The target is a TerB family tellurite resistance protein from Bacteroidota.

Target sequence: MQNESYHLGLLHFVHLLVTVDGHIDERERAAILAIKKEENISDKVFHDFEMKAESASEPEIYTDGIAYFAAYTDEEKLAAFVHLYKLAEADASITNKEVRFLLYGLKATKISFEDVVLTAGMSGK

Starting nanobody (VHH), numbered sequentially along the chain: QVQLVESGGALVQPGGSLRLSCAASGFISDFLLARWYRQAPGKEREWVAGMAIQEDVKSYEDSVKGRFTISRDDARNTVYLQMNSLKPEDTAVYYCNVKGGDDYWGQGTQVTVSS

In silico complex, binder last:
Amino acid sequence: MQNESYHLGLLHFVHLLVTVDGHIDERERAAILAIKKEENISDKVFHDFEMKAESASEPEIYTDGIAYFAAYTDEEKLAAFVHLYKLAEADASITNKEVRFLLYGLKATKISFEDVVLTAGMSGK
Amino acid sequence: QVQLVESGGALVQPGGSLRLSCAASGFISDFLLARWYRQAPGKEREWVAGMAIQEDVKSYEDSVKGRFTISRDDARNTVYLQMNSLKPEDTAVYYCNVKGGDDYWGQGTQVTVSS
């Protein structure tokens, strides 16, 4: 598992999910920082992504995110979707339907939404 | 060590077409991303088009969508940018970028669209 590629892919999809309505509010910012801490994402990787996200268009972030995700192991895919699910639980502006839609859109069909929910519950709600 | 060499830049009239090539010394199929950027004089380098190599998913900056097409030929280890209906605002140095663990950049090729 290459930590930087896993972290970059995760940051791309978190960004796409939280910006679905065009803004990142304080709750979403706090949730992003919690993911950074939990995954031990380096300050350099995180700041480099923030700089990219300020200027990059949504199509660029989407295509780059798909490329990183394609290199994920099944374990990394599950871990990423657990993060996205927990984010949706903490943020009323993001729905589990949106997380499920991403699961299908990224062709992560070996990972069921039910497995994501179960895993999220086991790792401490 | 991957080396990238762009070619195909030229002076063309508005409405013309060009195909840029980016020849790689390594296997394009081993990378995650292929992208084209451009930089006009006095401006920041901007993303033009990208391709998620494994998924064969392509995307474009809004101003070039429908006019430009990114593609690749794995047998020739080459990435292409087909540019149609060229406009004066497309004038720039175009850079190829390929990403795996590291980023690799070409030297750039000049495209000038002028009457």

All structures and binding outcomes here are computed predictions, and none has been measured.

## Candidate 1

Does mutating Q to K at position 54 cost the binder affinity for the target?

Prediction: Yes, affinity falls. This CDR2 residue only grazes target A70, whether it is Q or K. The new positive charge finds no partner, but the contacts do not explain the loss. The starting design remains the parent sequence.

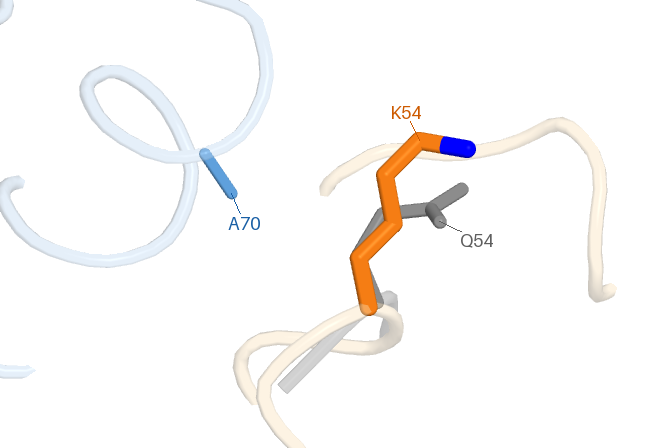
Q to K at binder position 54 beside target A70, with the old side chain gray, the new one orange and target residues blue. Dashes in these pictures mark polar contacts in a single prediction; the description keeps to bonds found in a majority of the models.

## Candidate 2

Is G to K at position 101 positive, negative or null for affinity?

Prediction: Positive, most likely. In CDR3, G101 has no stable contact with the target, while the long lysine just reaches target Q2. So faint a contact hardly explains the gain; replacing a flexible glycine may also steady the loop. K101 joins the parent sequence.

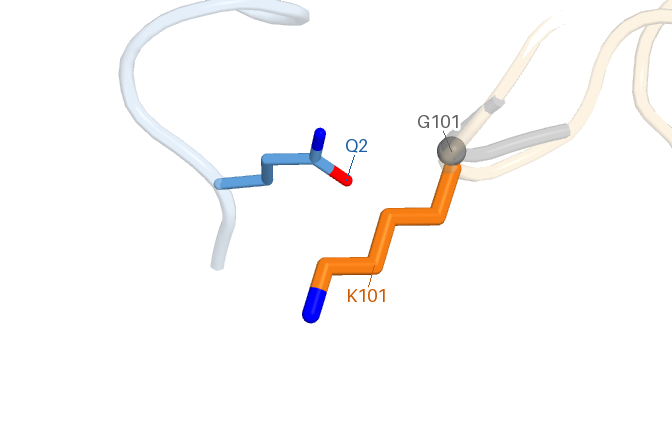
G to K at binder position 101, with target Q2.

## Candidate 3

Do L to Q at position 32, S to N at position 59 and K to E at position 99 bring about stronger binding than the parent sequence has?

Prediction: Yes, stronger binding results. In CDR1, L32 rests against target Y68, whereas Q32 lightly brushes S5, A67, Y68 and A71. In CDR2, N59 keeps the serine's contact with target P59 and hydrogen bond to T63, but loses its bond to the P59 backbone. In CDR3, E99 lies against target Y68 as lysine did and adds a hydrogen bond, which suits a tyrosine hydroxyl. No mutation can be credited alone, and all three are carried forward.

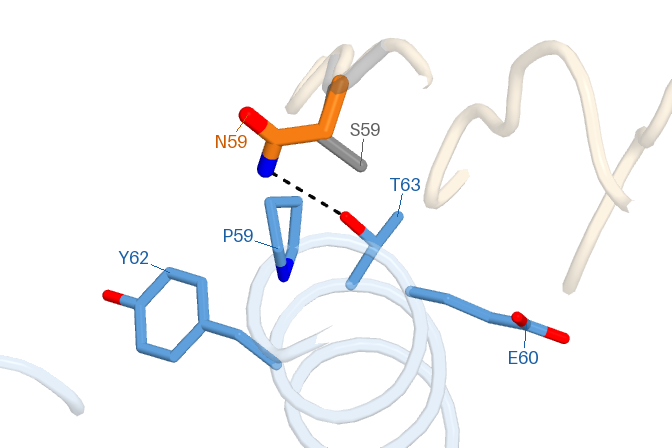
S to N at binder position 59, with target P59, E60, Y62 and T63.

## Candidate 4

With L to V at position 33, R to K at position 35 and E to T at position 55, would you call the binder stronger or weaker?

Prediction: Weaker. In CDR1, L33 spans target T63, D64, A67 and Y68, but the shorter valine reaches only D64. Nearby K35 keeps the arginine's salt bridge to target D64 and adds one to E60. In CDR2, T55 trades target I66 and A70 for contact and a backbone hydrogen bond with K107.

Elsewhere, binder Y37 hydrogen-bonds to target E60, and Q32 settles against Y68 as E99 stops doing so and nears the like-charged D64. Lost nonpolar contact may outweigh the new polar bonds. The parent sequence stays.

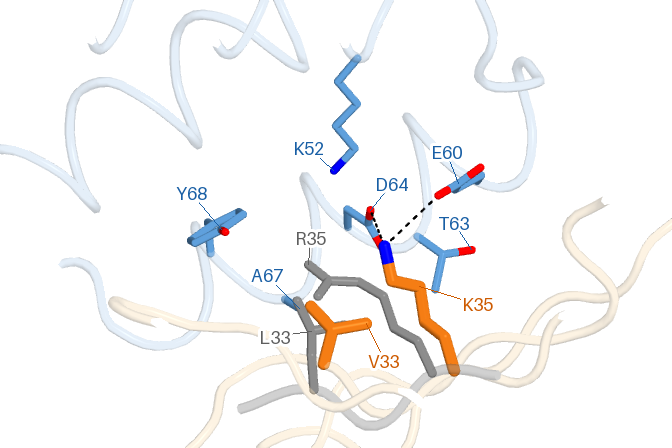
R to K at binder position 35 and L to V at position 33, with target K52, E60, T63, D64, A67 and Y68.

## Candidate 5

Is binding tighter or looser after L to I at position 33?

Prediction: Neither, really. Isoleucine gives up target T63 but still covers D64, A67 and Y68. An aliphatic side chain of the same size apparently serves about as well. The parent sequence keeps L33.

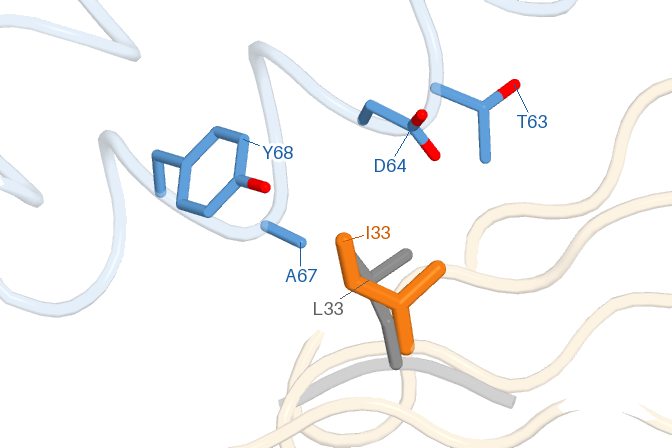
L to I at binder position 33, with target T63, D64, A67 and Y68.

## Candidate 6

Should I prioritize a candidate with Q to K at position 54, E to A at position 55 and N to S at position 59?

Prediction: No particular reason; binding is about the same. K54 skims target A70 as glutamine does. A55 loses the glutamate's contact with A70 and only grazes I66. S59 regains the hydrogen bond to the target P59 backbone, and binder Q32 forms one with target S5. Since K54 alone is predicted to hurt, gains and losses may cancel here. None of these mutations is kept.

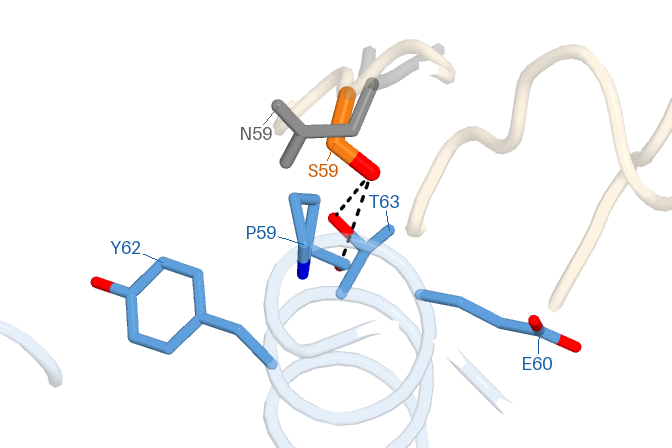
N to S at binder position 59, with target P59, E60, Y62 and T63.

## Candidate 7

Does the candidate with E to L at position 55 lose affinity?

Prediction: No, it gains affinity. The glutamate holds a charge against nonpolar target I66 and A70. Leucine keeps those contacts, reaches L106 and adds a backbone hydrogen bond with K107. This patch probably rewards a hydrophobic side chain that fits its shape. L55 enters the parent sequence.

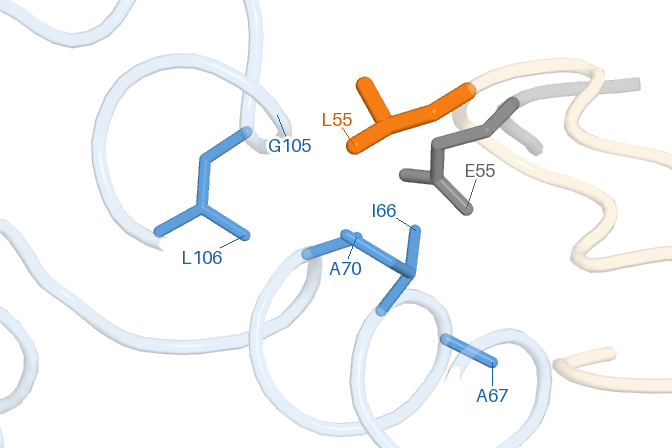
E to L at binder position 55, with target I66, A67, A70, G105 and L106.

## Candidate 8

How does N to F at position 59 rate for affinity: positive, negative or null?

Prediction: Strongly negative, most likely. N59 sits against target P59 and hydrogen-bonds to T63. Phenylalanine cannot make that bond and lies against Y62, T63 and I66 instead, while binder L55 loses target I66 and L106. The ring seems to remove a polar anchor and disturb neighbouring contacts. N59 stays.

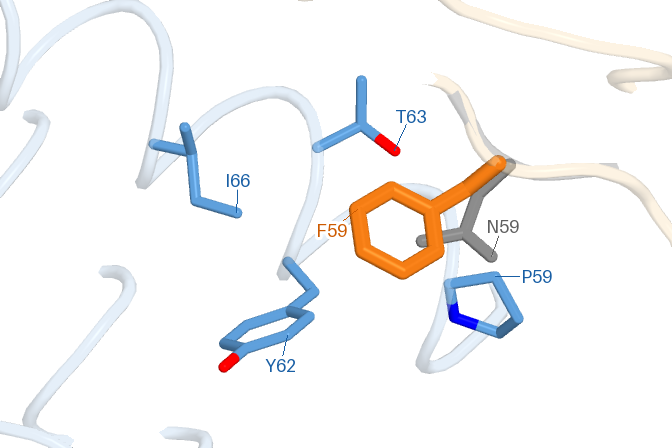
N to F at binder position 59, with target P59, Y62, T63 and I66.

## Candidate 9

Do L to I at position 33, R to K at position 35 and Q to P at position 54 strengthen binding?

Prediction: No, binding weakens. I33 holds target D64 and A67 but lets go of Y68. K35 again bridges to both E60 and D64, and P54 meets A70 as glutamine does. Binder L55 loses target I66 and its bond to K107, and E99 no longer rests on Y68. Isoleucine alone was tolerated earlier, so suspicion falls on the lysine, the rigid proline or the combination. The parent sequence is unchanged.

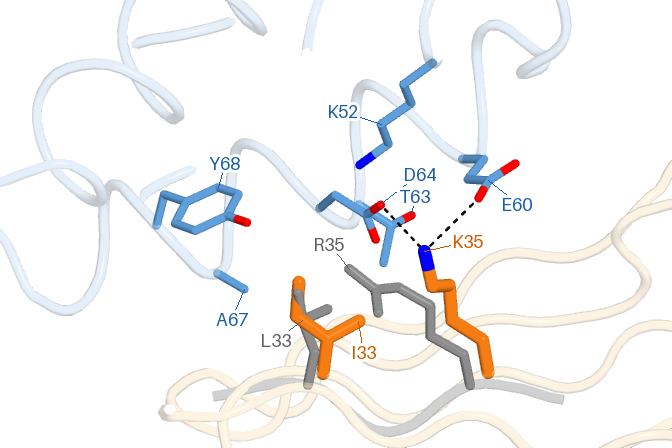
L to I at binder position 33 and R to K at position 35, with target K52, E60, T63, D64, A67 and Y68.

## Candidate 10

Would L to F at position 33 make a stronger or weaker binder?

Prediction: Much weaker. Phenylalanine meets the same target residues as leucine: D64, A67 and Y68. However, binder L55 loses target L106 and the bond to K107, and E99 loses its hydrogen bond to Y68. The larger ring probably props the surfaces apart. L33 is retained.

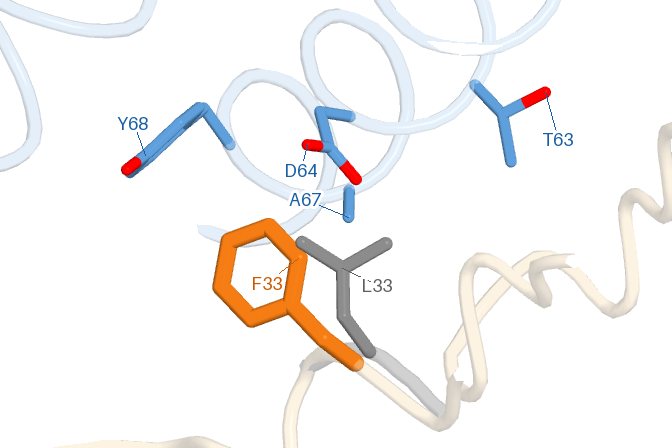
L to F at binder position 33, with target T63, D64, A67 and Y68.

## Candidate 11

Tighter or looser binding after G to L at position 50, Q to W at position 54 and N to L at position 59?

Prediction: Far looser. In the parent sequence's CDR2, G50 grazes target T63, Q54 rests on A70 and N59 hydrogen-bonds to T63. The candidate cannot be placed reliably on the target, so its contacts are unknown. Added bulk and the loss of a hydrogen-bonding side chain are plausible causes. All three mutations are dropped.

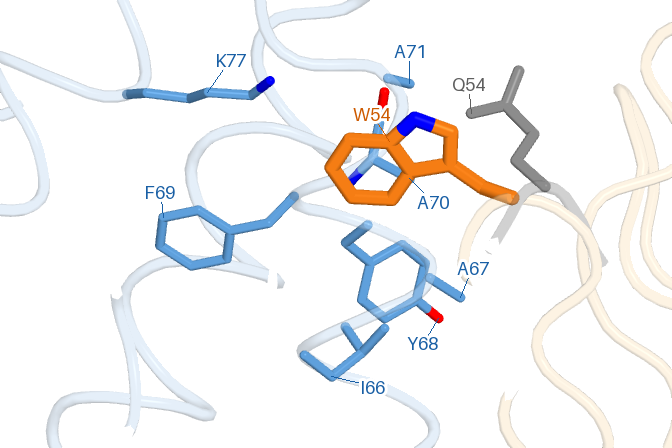
Q to W at binder position 54, laid onto the parent sequence's pose, with target I66, A67, Y68, F69, A70, A71 and K77.

## Candidate 12

Should I prioritize L to R at position 33 with L to F at position 55 and K to Y at position 101?

Prediction: No, deprioritize it; binding falls sharply. No dependable binding arrangement emerges. The mutations replace both leucines that lie against the target's helical surface, along with the lysine near target Q2. Arginine may be too large for the space by target A67 and Y68, but its effect is not isolated. The parent sequence stands.

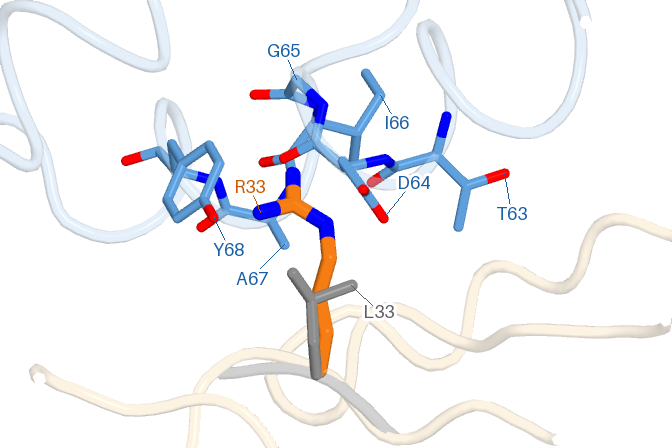
L to R at binder position 33, laid onto the parent sequence's pose, with target T63, D64, G65, I66, A67 and Y68.

## Candidate 13

Does D to E at position 56 reduce affinity?

Prediction: No, affinity is about preserved. In CDR2, D56 only brushes target K107, and E56 has no lasting contact. The charge is the same, and this peripheral contact seems to matter little. D56 stays.

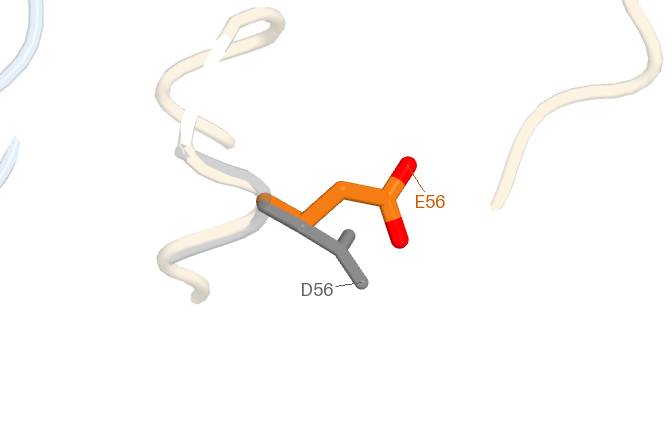
D to E at binder position 56, with no target residue close enough to draw.

## Candidate 14

Would you rate L to R at position 55 as positive, negative or null for affinity?

Prediction: Negative, most likely. Arginine keeps target I66 and hydrogen-bonds to the L106 backbone, but loses the leucine's nonpolar contacts with A70 and L106 and its bond to K107. A charged group appears to be a poor exchange on this hydrophobic patch. L55 is kept.

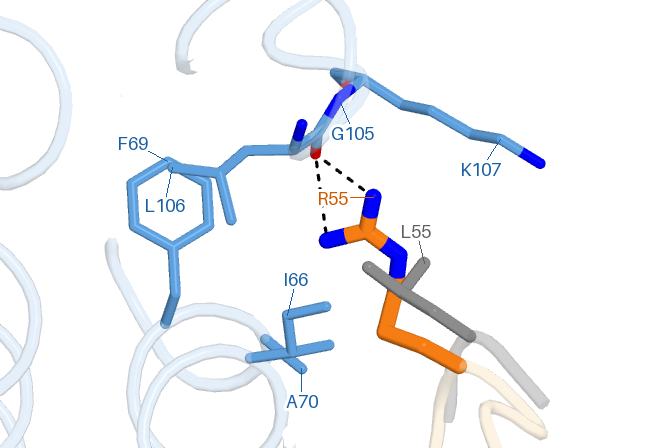
L to R at binder position 55, with target I66, F69, A70, G105, L106 and K107.

## Candidate 15

Do Q to R at position 54, L to Q at position 55 and N to K at position 59 yield stronger binding?

Prediction: No, binding weakens. R54 has only glancing contact with target A70. Q55 stays against I66 and hydrogen-bonds to its backbone, but gives up A70, L106 and K107. K59 lies along target P59, Y62 and T63 without the hydrogen bond to T63, and binder V57 picks up Y62. Any of the losses could contribute, and the parent sequence is retained.

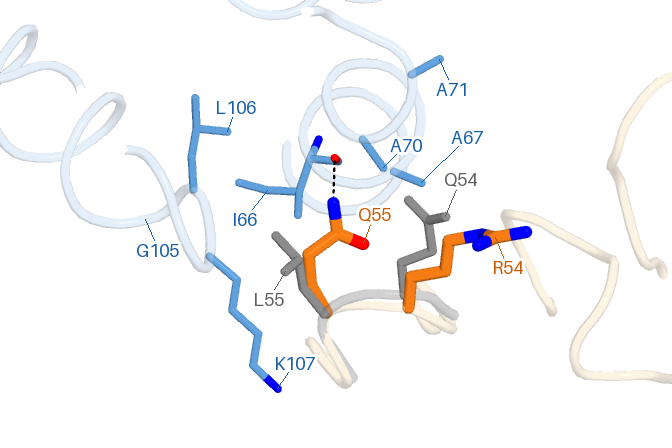
L to Q at binder position 55 and Q to R at position 54, with target I66, A67, A70, A71, G105, L106 and K107.

## Candidate 16

If R to E at position 35 were made, would the binder be stronger or weaker?

Prediction: Much weaker. R35 forms a salt bridge with target D64, despite lying near the like-charged target K52. With glutamate, the nanobody docks differently and E35 pairs with target K97. An acid facing target D64 and E60 would be repelled, which likely explains the move. R35 stays.

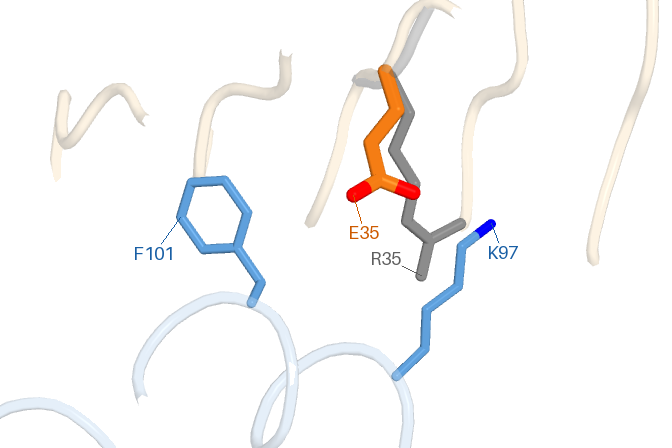
R to E at binder position 35, with the old binder laid onto the new pose and target K97 and F101 drawn.

## Candidate 17

Is binding tighter or looser after L to F at position 55?

Prediction: Looser. Like leucine, phenylalanine contacts target I66, A70 and L106 and keeps the backbone hydrogen bond with K107. The contacts do not account for the decline, though a flat, rigid ring may fit less well. The parent sequence keeps L55.

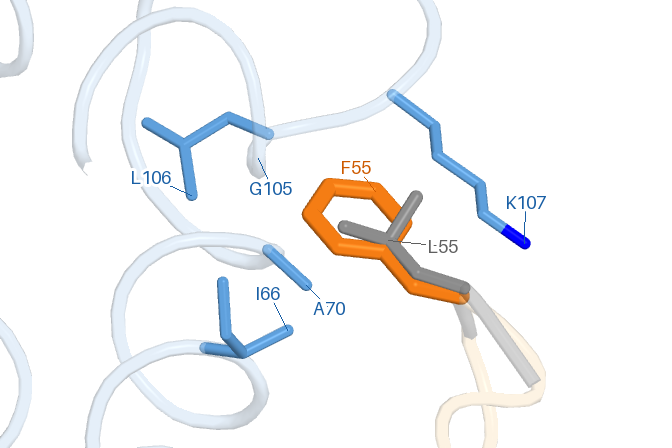
L to F at binder position 55, with target I66, A70, G105, L106 and K107.

## What the target wants

The best design is candidate 7, which carries Q32, L55, N59, E99 and K101. It is predicted to bind far better than the start, with a confidently modelled interface.

Final sequence: QVQLVESGGALVQPGGSLRLSCAASGFISDFQLARWYRQAPGKEREWVAGMAIQLDVKNYEDSVKGRFTISRDDARNTVYLQMNSLKPEDTAVYYCNVEGKDDYWGQGTQVTVSS

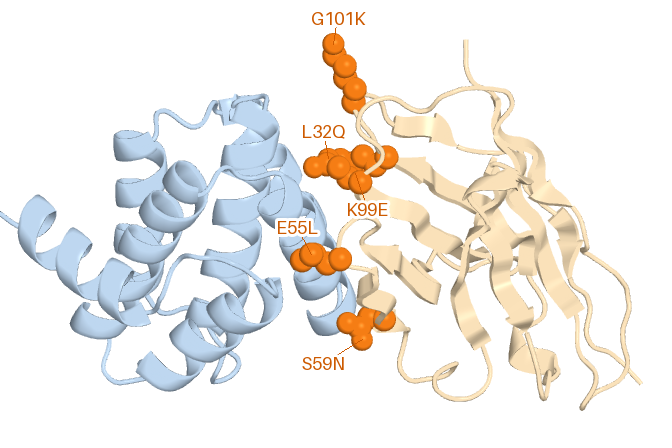
The final complex, with the target pale blue, the binder pale orange and side chains that differ from the start as orange spheres.

The predictions favor medium-sized aliphatic side chains against the target helix around D64 to A70: leucine or isoleucine at binder position 33, and leucine at 55, where it also reaches target L106. Binder W47, A52 and V57 add nonpolar contact but were never varied.

Around these, the predictions favor a positive charge at position 35 to pair with target D64, with arginine the safest choice, and a small hydrogen-bonding residue at 59, asparagine or serine, for target T63. E99 supplies a hydrogen bond to target Y68, although its benefit is not separated from that of Q32 and N59. At the edges, lysine is preferred to glycine at 101 and glutamine to lysine at 54, while either acid serves at 56.

The predictions argue against phenylalanine at 33, 55 or 59, a charge at 55 and an acid at 35. A new contact seems to help little when it comes at the expense of the fit nearby.